A tyrosine sits in a loop of the rhodanese-like domain from Hexamita inflata, just after a histidine and a phenylalanine and just before a helix. This run of rings is the middle of the site for our binder, an antibody Fv with a heavy and a light chain. Every structure here is a prediction, and every verdict on binding is inferred from those predictions without any measurement.

The target: MMQMFSPSSLIIDVRDHDYGLGGCIQNAIHIPHFYPQKIINRVNNSPFIFIYVYCQCGLNRSVKIANILRENCFGKEIFVIEGGFTQFSDEFRQFIV

The starting binder: VH: QVQLLESGAVLARPGTSVKISCKASGFNLNYYTMHWVKQRPGQGLEWIGGNLVGFDETMYDPKFQGRVTITADTSTSTVFMELSSLRSEDTAVYYCAREGADSLDYWGQGTLVTVSS VL: DIQMTQSPSSLSASVGDRVTITCKASQDISKWLSWYQQKPEKAPKSLIYYASSLADGVPSRFSGSGSGTDYTLTISSLQPEDFATYYCLQDKGYLATFGGGTKVEIK

The predicted pose of the binder on its target:
């Protein structure tokens, strides 16, 4: 749980038209999934080891982006937030901004 | 070594359709969003839409929605833009461009479409 | 939709002049703004990305700044090869938008 908020972790919100609906996960940066090269570049040029990716439901956009990151970003551990923003916000409301 | 090569100039009649190709080389099309940009003679750049090729997902500027179709064929590494119901104001140069890490970093040479009469 | 207002639409300047071009967005674009240079009958060329980072091979006389809604391209000492039309592009949202362009002409 707290690893995703550690100094070694980067959280990426990849929502696009639905960005900000119900809020955002604390400390997440926002790069829409439509721009995969921006996401790759941000991850590769960062010191973060653990990369957490989320979209609204955790079934499509975040999974596909995570696969692209695994294929293009070496030395990083890539995680998809299970259930996306919807499930995370229901379970961990204290971390929503 | 990245290169985008567009198909040749087109002369078209009003009410018809045109399909422009953009052949990509030197990179994996599946990891990129490919954009289309319009420029009328003597005028500025206008974004038409983009295709996130690996997701088979396309977005259009609302002013082109319904008349433009952007597609890709990953087996030939080619992106296409089809514009239907052509009008005189569609006379323009059409560029394809690759979304790089932080910008549109590589551009095709442009395809002139001329809509007569 | 995010609207981009670019100004001026044209300007005349001499070699050695400092030139400033601005783009204003209708809402916060969080530095997701790039600048392009276009010469006649050529495709545009990337100059600046993420508001202030120089693209590869771009001379250091070009600089970008800004945040929120207000962004600026500056050419510190105009050179003969800099006479061109300049465009900003926002791509924060899934719908990208170009500014209207600024033609920089020899005085």
């Amino acid at each position: 749980m707290m690893q995703m908020f550690s100094p070694s972790s980067l959280i990426i919100d990849v929502r696009d038209h639905d960005y900000g609906l119900g809020g955002c996960i604390q400390n997440a940066i926002h790069i829409p999934h439509f721009y995969p090269q921006k996401i790759i570049n941000r991850v590769n040029n960062s010191p973060f080891i653990f990369i957490y990716v989320y979209c609204q439901c955790g079934l499509n956009r975040s999974v596909k982006i995570a696969n692209i990151l695994r294929e293009n970003c070496f030395g990083k551990e890539i995680f998809v937030i299970e259930g996306g923003f919807t499930q995370f916000s229901d379970e961990f409301r204290q971390f929503i901004v | 070594q990245v290169q985008l090569l567009e198909s040749g100039a087109v002369l078209a009649r009003p009410g018809t359709s045109v399909k422009i190709s953009c052949k990509a080389s030197g990179f994996n099309l599946n990891y990129y969003t490919m954009h289309w940009v319009k420029q009328r003679p003597g005028q500025g750049l206008e974004w038409i839409g983009g295709n996130l090729v690996g997701f088979d997902e396309t977005m259009y500027d609302p002013k082109f929605q319904g008349r433009v179709t952007i597609t890709a064929d990953t087996s030939t590494s080619t992106v296409f833009m089809e514009l239907s119901s052509l009008r005189s104001e569609d006379t323009a140069v059409y560029y394809c461009a690759r979304e790089g890490a932080d910008s549109l970093d590589y551009w095709g040479q442009g395809t002139l479409v001329t809509v007569s009469s | 939709d995010i609207q981009m207002t670019q100004s001026p639409s044209s300007l005349s300047a001499s070699v050695g002049d400092r030139v400033t071009i601005t783009c204003k967005a209708s809402q916060d674009i969080s530095k997701w703004l790039s600048w392009y240079q276009q010469k006649p009958e050529k495709a545009p060329k990337s100059l600046i990305y993420y508001a202030s980072s120089l693209a590869d091979g771009v001379p250091s006389r070009f600089s970008g700044s800004g945040s929120g809604t207000d962004y600026t391209l500056t050419i510190s000492s105009l050179q003969p090869e800099d006479f061109a039309t300049y465009y900003c592009l926002q791509d924060k949202g899934y719908l990208a938008t170009f500014g209207g362009g600024t033609k920089v002409e020899i005085k």

Numbering runs sequentially along each chain and follows no antibody scheme. Binder residues are marked heavy or light, and all others belong to the target. Each mutant is compared with the parent, the best design at that point.

## Heavy F55L

Heavy Phe55, in CDR-H2, rests against His33 and the helix residues Lys64, Ile65 and Ile68. Consider F55L: relative to the parent, predicted affinity drops sharply.

The mutant cannot be placed on the target with confidence. Leucine is still hydrophobic, but it is shorter and branched, and probably cannot cover this surface as a flat ring does.

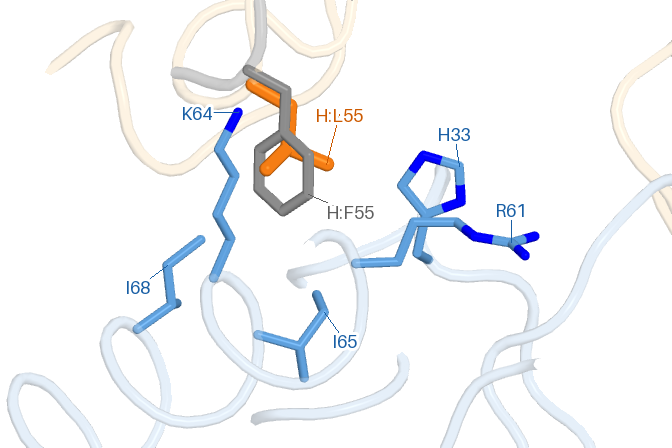
Heavy F55L laid onto the parent's pose near target His33, Lys64, Ile65 and Ile68, with the old side chain gray, the new one orange and target residues blue. The close-ups each come from a single predicted structure, whose polar contacts are dashed; the discussion ignores those that don't recur across predictions.

## Heavy Y32I

Heavy Tyr32, in CDR-H1, leans on Gln37. Y32I likely leaves complex formation about where it was, so the parent stays.

Isoleucine touches Gln37 too, which suggests that this contact needs no ring. Elsewhere, light Tyr94 gains a backbone hydrogen bond to Tyr35, while heavy Tyr31 loses Glu71 and Asn72, and heavy Phe55 loses His33.

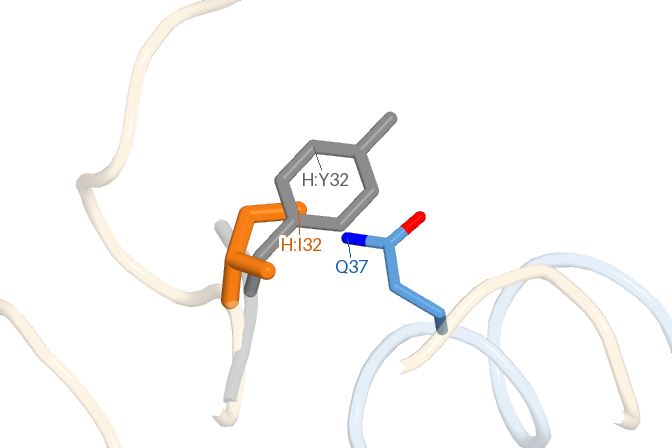
Heavy Y32I beside target Gln37.

## Heavy E57Q

Heavy Glu57, in CDR-H2, lies against His33 and hydrogen bonds to it, with the like charge of Asp16 close by. E57Q makes the Fv a far poorer predicted binder than the parent.

Glutamine keeps the hydrogen bond and removes the repulsion, but no longer packs against His33. That small change hardly explains so large a drop. Perhaps the negative charge is useful near His33 and Lys64.

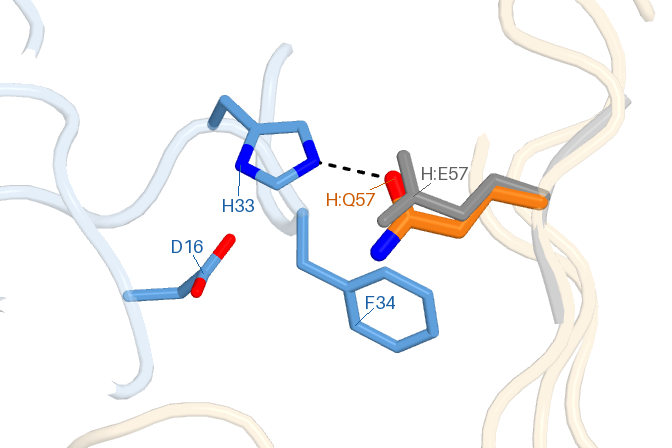
Heavy E57Q with target Asp16, His33 and Phe34.

## Heavy E99T

Next consider E99T, at a heavy CDR-H3 glutamate that presses against Tyr35. Computed affinity falls far below the parent's.

No reliable complex emerges. Threonine is short and branches close to the backbone, so it may fail to reach the tyrosine ring.

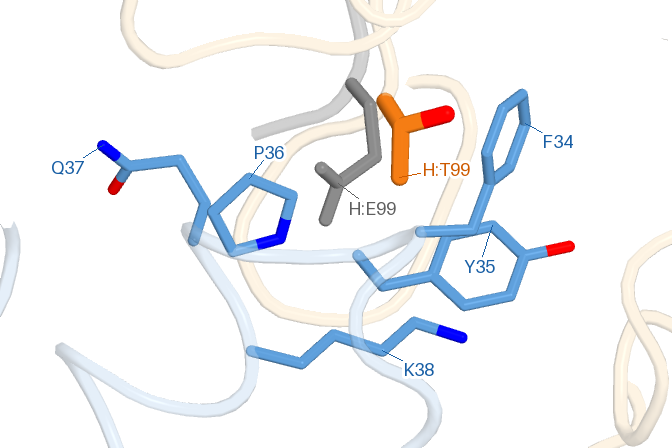
Heavy E99T and the target stretch from Phe34 to Lys38.

## Heavy G50Y

Heavy Gly50, in CDR-H2, only grazes Phe34. G50Y is expected to strongly disfavor complex formation.

The mutant's placement is uncertain. A glycine next to a target ring can look like a gap to fill, but there is probably no room for a tyrosine here.

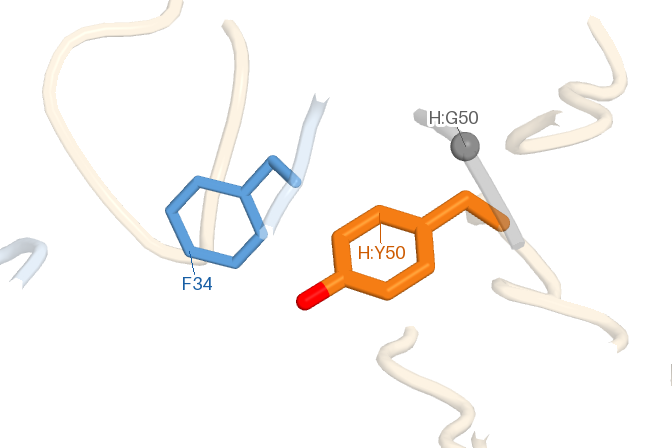
Heavy G50Y next to target Phe34.

## Heavy T33E and H35F

Heavy Thr33 sits against Phe34 and hydrogen bonds to its backbone, while heavy His35 just brushes Tyr35. Together, T33E and H35F give a much poorer binder in the model.

There is no trustworthy pose to inspect. Glutamate may be too long and too charged for threonine's niche, and phenylalanine drops histidine's polar atoms, but either substitution could be responsible.

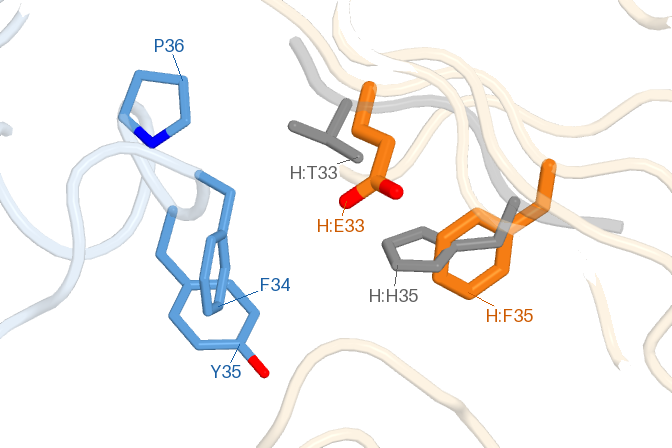
Heavy T33E and H35F with target Phe34, Tyr35 and Pro36.

## Light G93T

Light Gly93, in CDR-L3, makes a backbone hydrogen bond to Tyr35. With G93T, predicted affinity rises, and this mutant becomes the parent.

The backbone bond survives, and neighboring light Tyr94 now reaches Phe34. The threonine side chain adds no contact of its own, so it may help by steadying a loop that glycine leaves flexible.

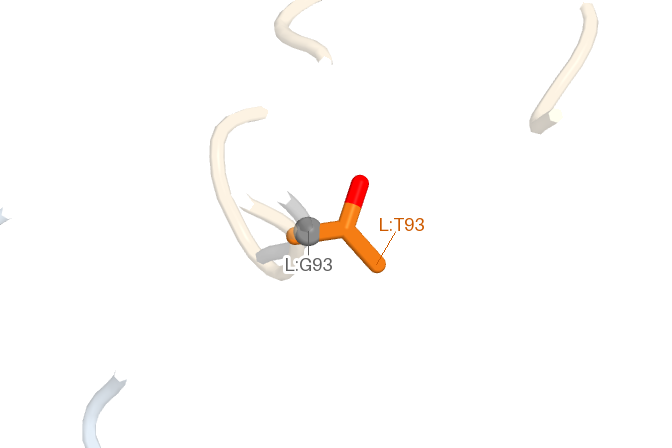
Light G93T, with no target residue close enough to be drawn.

## Heavy G50K and light K92R

Heavy Gly50 is at the fringe of Phe34, and light Lys92, in CDR-L3, is at the fringe of Pro32. Combining G50K with K92R likely works heavily against complex formation.

The lysine hardly meets Phe34, and the arginine only skims Tyr35. Heavy Tyr32 and heavy Ala101 gain contacts around Gln37 and Lys38, but heavy Thr33 and heavy Met59 stop packing against Phe34, and heavy Leu52 leaves Pro36. Crowding at heavy 50 would fit G50Y too, though the arginine may share the blame.

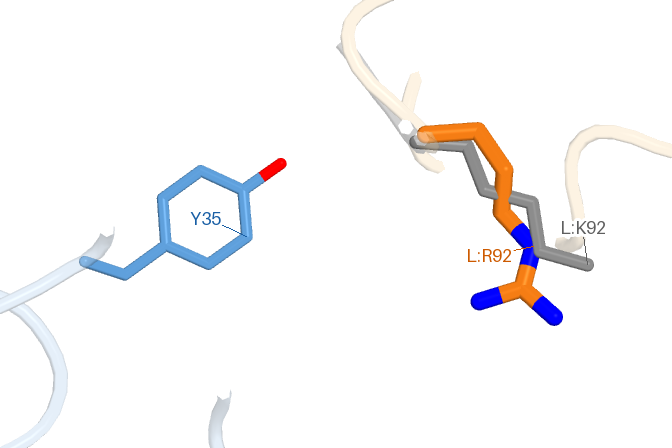
Light K92R near target Tyr35, with the parent laid onto the mutant's pose.

## Light D91F and Y94I

In CDR-L3, light Asp91 touches Tyr35 and holds Lys38 through a salt bridge and a backbone hydrogen bond. Light Tyr94 covers Asp16, His17 and Phe34. D91F with Y94I leaves the Fv a far weaker predicted binder.

The complex is too uncertain to read. Phenylalanine cannot pair with the charge of Lys38, and isoleucine offers less surface than tyrosine, but the two effects cannot be separated.

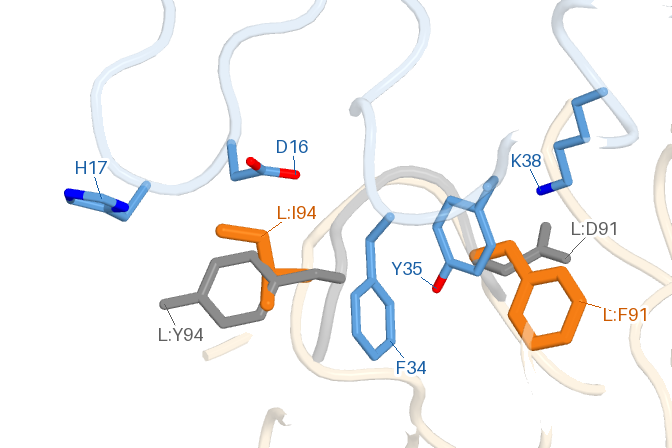
Light D91F and Y94I laid onto the parent's pose, with target Asp16, His17, Phe34, Tyr35 and Lys38.

## Heavy F55Y

Back at heavy Phe55, which touches His33, Lys64, Ile65 and Ile68, consider F55Y. Modelled affinity goes up, and the substitution is carried forward.

Tyrosine stays on Lys64 and Ile68 but gives up His33 and Ile65, and heavy Leu52 also leaves His33. Meanwhile, heavy Glu57 forms a salt bridge with Lys64. Keeping the ring while adding a polar tip may suit this partly charged surface and allow that pairing.

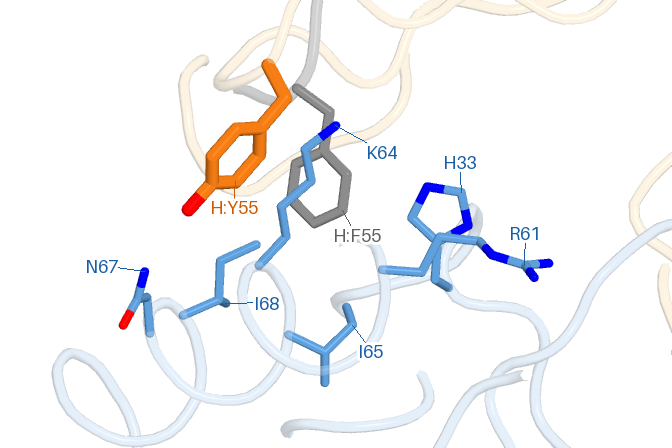
Heavy F55Y with target His33, Lys64, Ile65 and Ile68.

## Heavy Y55A

Heavy Tyr55 now rests on Lys64 and Ile68. Y55A likely makes complex formation much less favorable.

Alanine still touches Lys64 and gains a backbone hydrogen bond to it, but Ile68 is out of reach. The heavy Glu57 salt bridge disappears, as do the contacts of light Trp32 with Ile31 and light Lys92 with His30. Together with the leucine result, this points to a need for an aromatic ring.

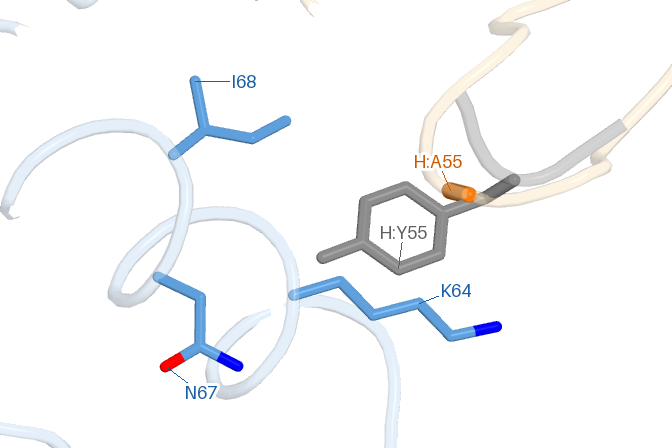
Heavy Y55A near target Lys64, Asn67 and Ile68.

## Heavy E99H and light A96P

Heavy Glu99 lies against Tyr35, which light Ala96, in CDR-L3, only just reaches. E99H with A96P makes the Fv a better predicted binder, and both pass into the new parent.

Histidine keeps the Tyr35 contact and proline remains marginal, while light Trp32 loses Ile31 and light Lys92 loses its hydrogen bond to His30. The contacts do not explain the gain. Histidine may offer reach that threonine lacks, and proline may stiffen the loop, but neither is tested alone.

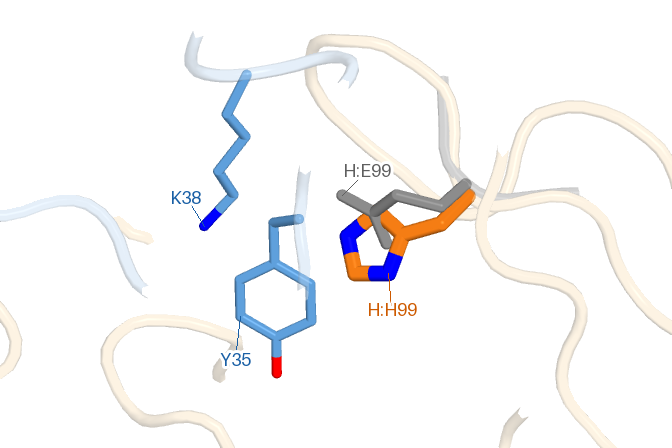
Heavy E99H with target Tyr35 and Lys38.

## Heavy L52I

Heavy Leu52, in CDR-H2, nestles against Phe34 and Pro36. Consider its isomer, through L52I: expected affinity is greatly lowered.

Isoleucine keeps both contacts and adds His33, which also gains a hydrogen bond from heavy Tyr55. However, heavy Glu57 loses its bonds to His33 and Lys64, and heavy Met59 slips off Asp16. Moving the branch nearer the backbone seems to upset the loop's polar contacts.

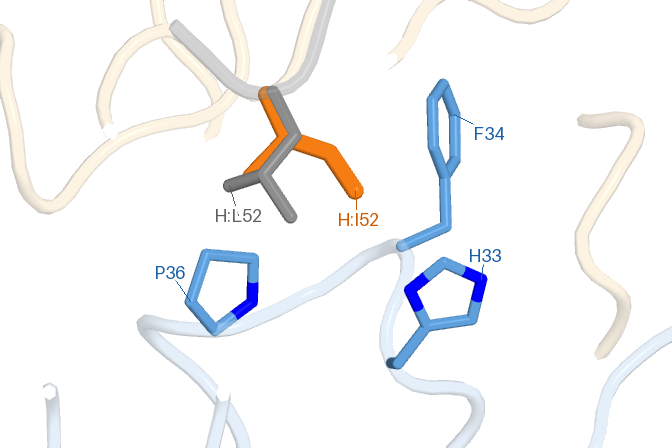
Heavy L52I with target His33, Phe34 and Pro36.

## Heavy Y31G

Heavy Tyr31, in CDR-H1, lies along Ile68, Glu71 and Asn72. Its side chain hydrogen bonds to Glu71, and its backbone to Gln37. Y31G is predicted to disfavor complex formation by a wide margin.

Only the backbone bond remains, and heavy Glu57 trades its His33 hydrogen bond for simple packing. The ring and hydroxyl probably anchor this edge of the interface.

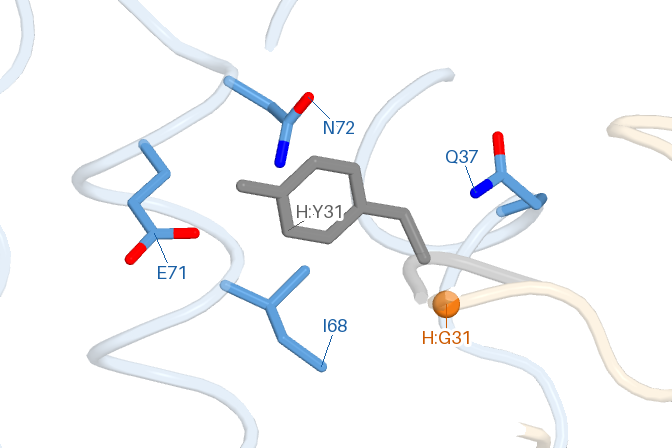
Heavy Y31G with target Gln37, Ile68, Glu71 and Asn72.

## Light Y94R

In this parent, light Tyr94 rests on Asp16 and His17. Y94R makes the Fv a poorer binder in the prediction, so the parent stays.

Arginine keeps both contacts and adds a salt bridge to Asp16, and heavy Glu57 packs against His33. Yet heavy Met59 loses Asp16 and light Asp91 loses Tyr35. The new charge pair apparently does not repay the disturbed packing.

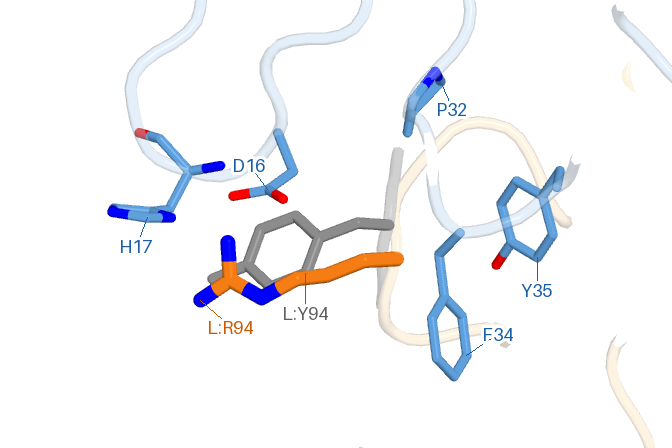
Light Y94R with target Asp16, His17, Phe34 and Tyr35.

## What the target wants

The best design carries heavy F55Y and E99H with light G93T and A96P. It has a confidently modelled interface and is predicted to bind far better than the starting Fv.

Its sequence: VH: QVQLLESGAVLARPGTSVKISCKASGFNLNYYTMHWVKQRPGQGLEWIGGNLVGYDETMYDPKFQGRVTITADTSTSTVFMELSSLRSEDTAVYYCARHGADSLDYWGQGTLVTVSS VL: DIQMTQSPSSLSASVGDRVTITCKASQDISKWLSWYQQKPEKAPKSLIYYASSLADGVPSRFSGSGSGTDYTLTISSLQPEDFATYYCLQDKTYLPTFGGGTKVEIK

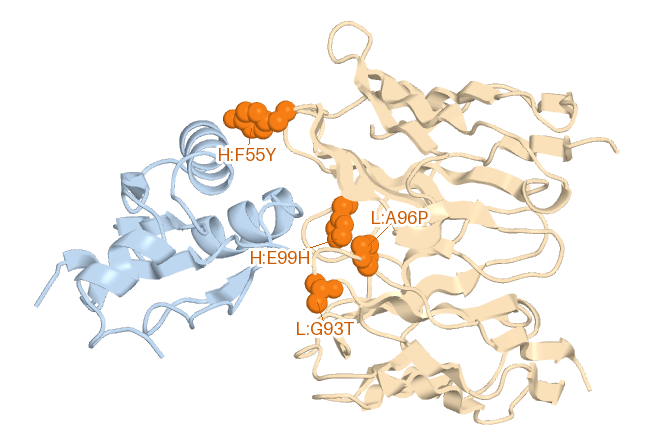
The final complex, with the target pale blue, the binder pale orange and the side chains that differ from the start as orange spheres.

Around Phe34 and Tyr35, the predictions favor a close fit: leucine at heavy 52, glycine at heavy 50, and histidine at heavy 99 together with proline at light 96. Threonine is preferred to glycine at light 93, whose backbone bonds to Tyr35. Heavy Thr33 and light Asp91, which pairs with Lys38, look worth keeping, though each is changed only in a double mutant.

On the helix bearing Ile68, the predictions favor tyrosines at heavy 31 and 55, with glutamate at heavy 57 linking His33 and Lys64. Tyrosine also does better than arginine at light 94, over Asp16 and His17, while heavy 32 tolerates isoleucine.

The predictions argue against trimming the rings at heavy 31 and 55, adding bulk at heavy 50, neutralizing heavy 57, or placing isoleucine at heavy 52 or threonine at heavy 99. A new contact appears to be of little use here if it costs the ones around it.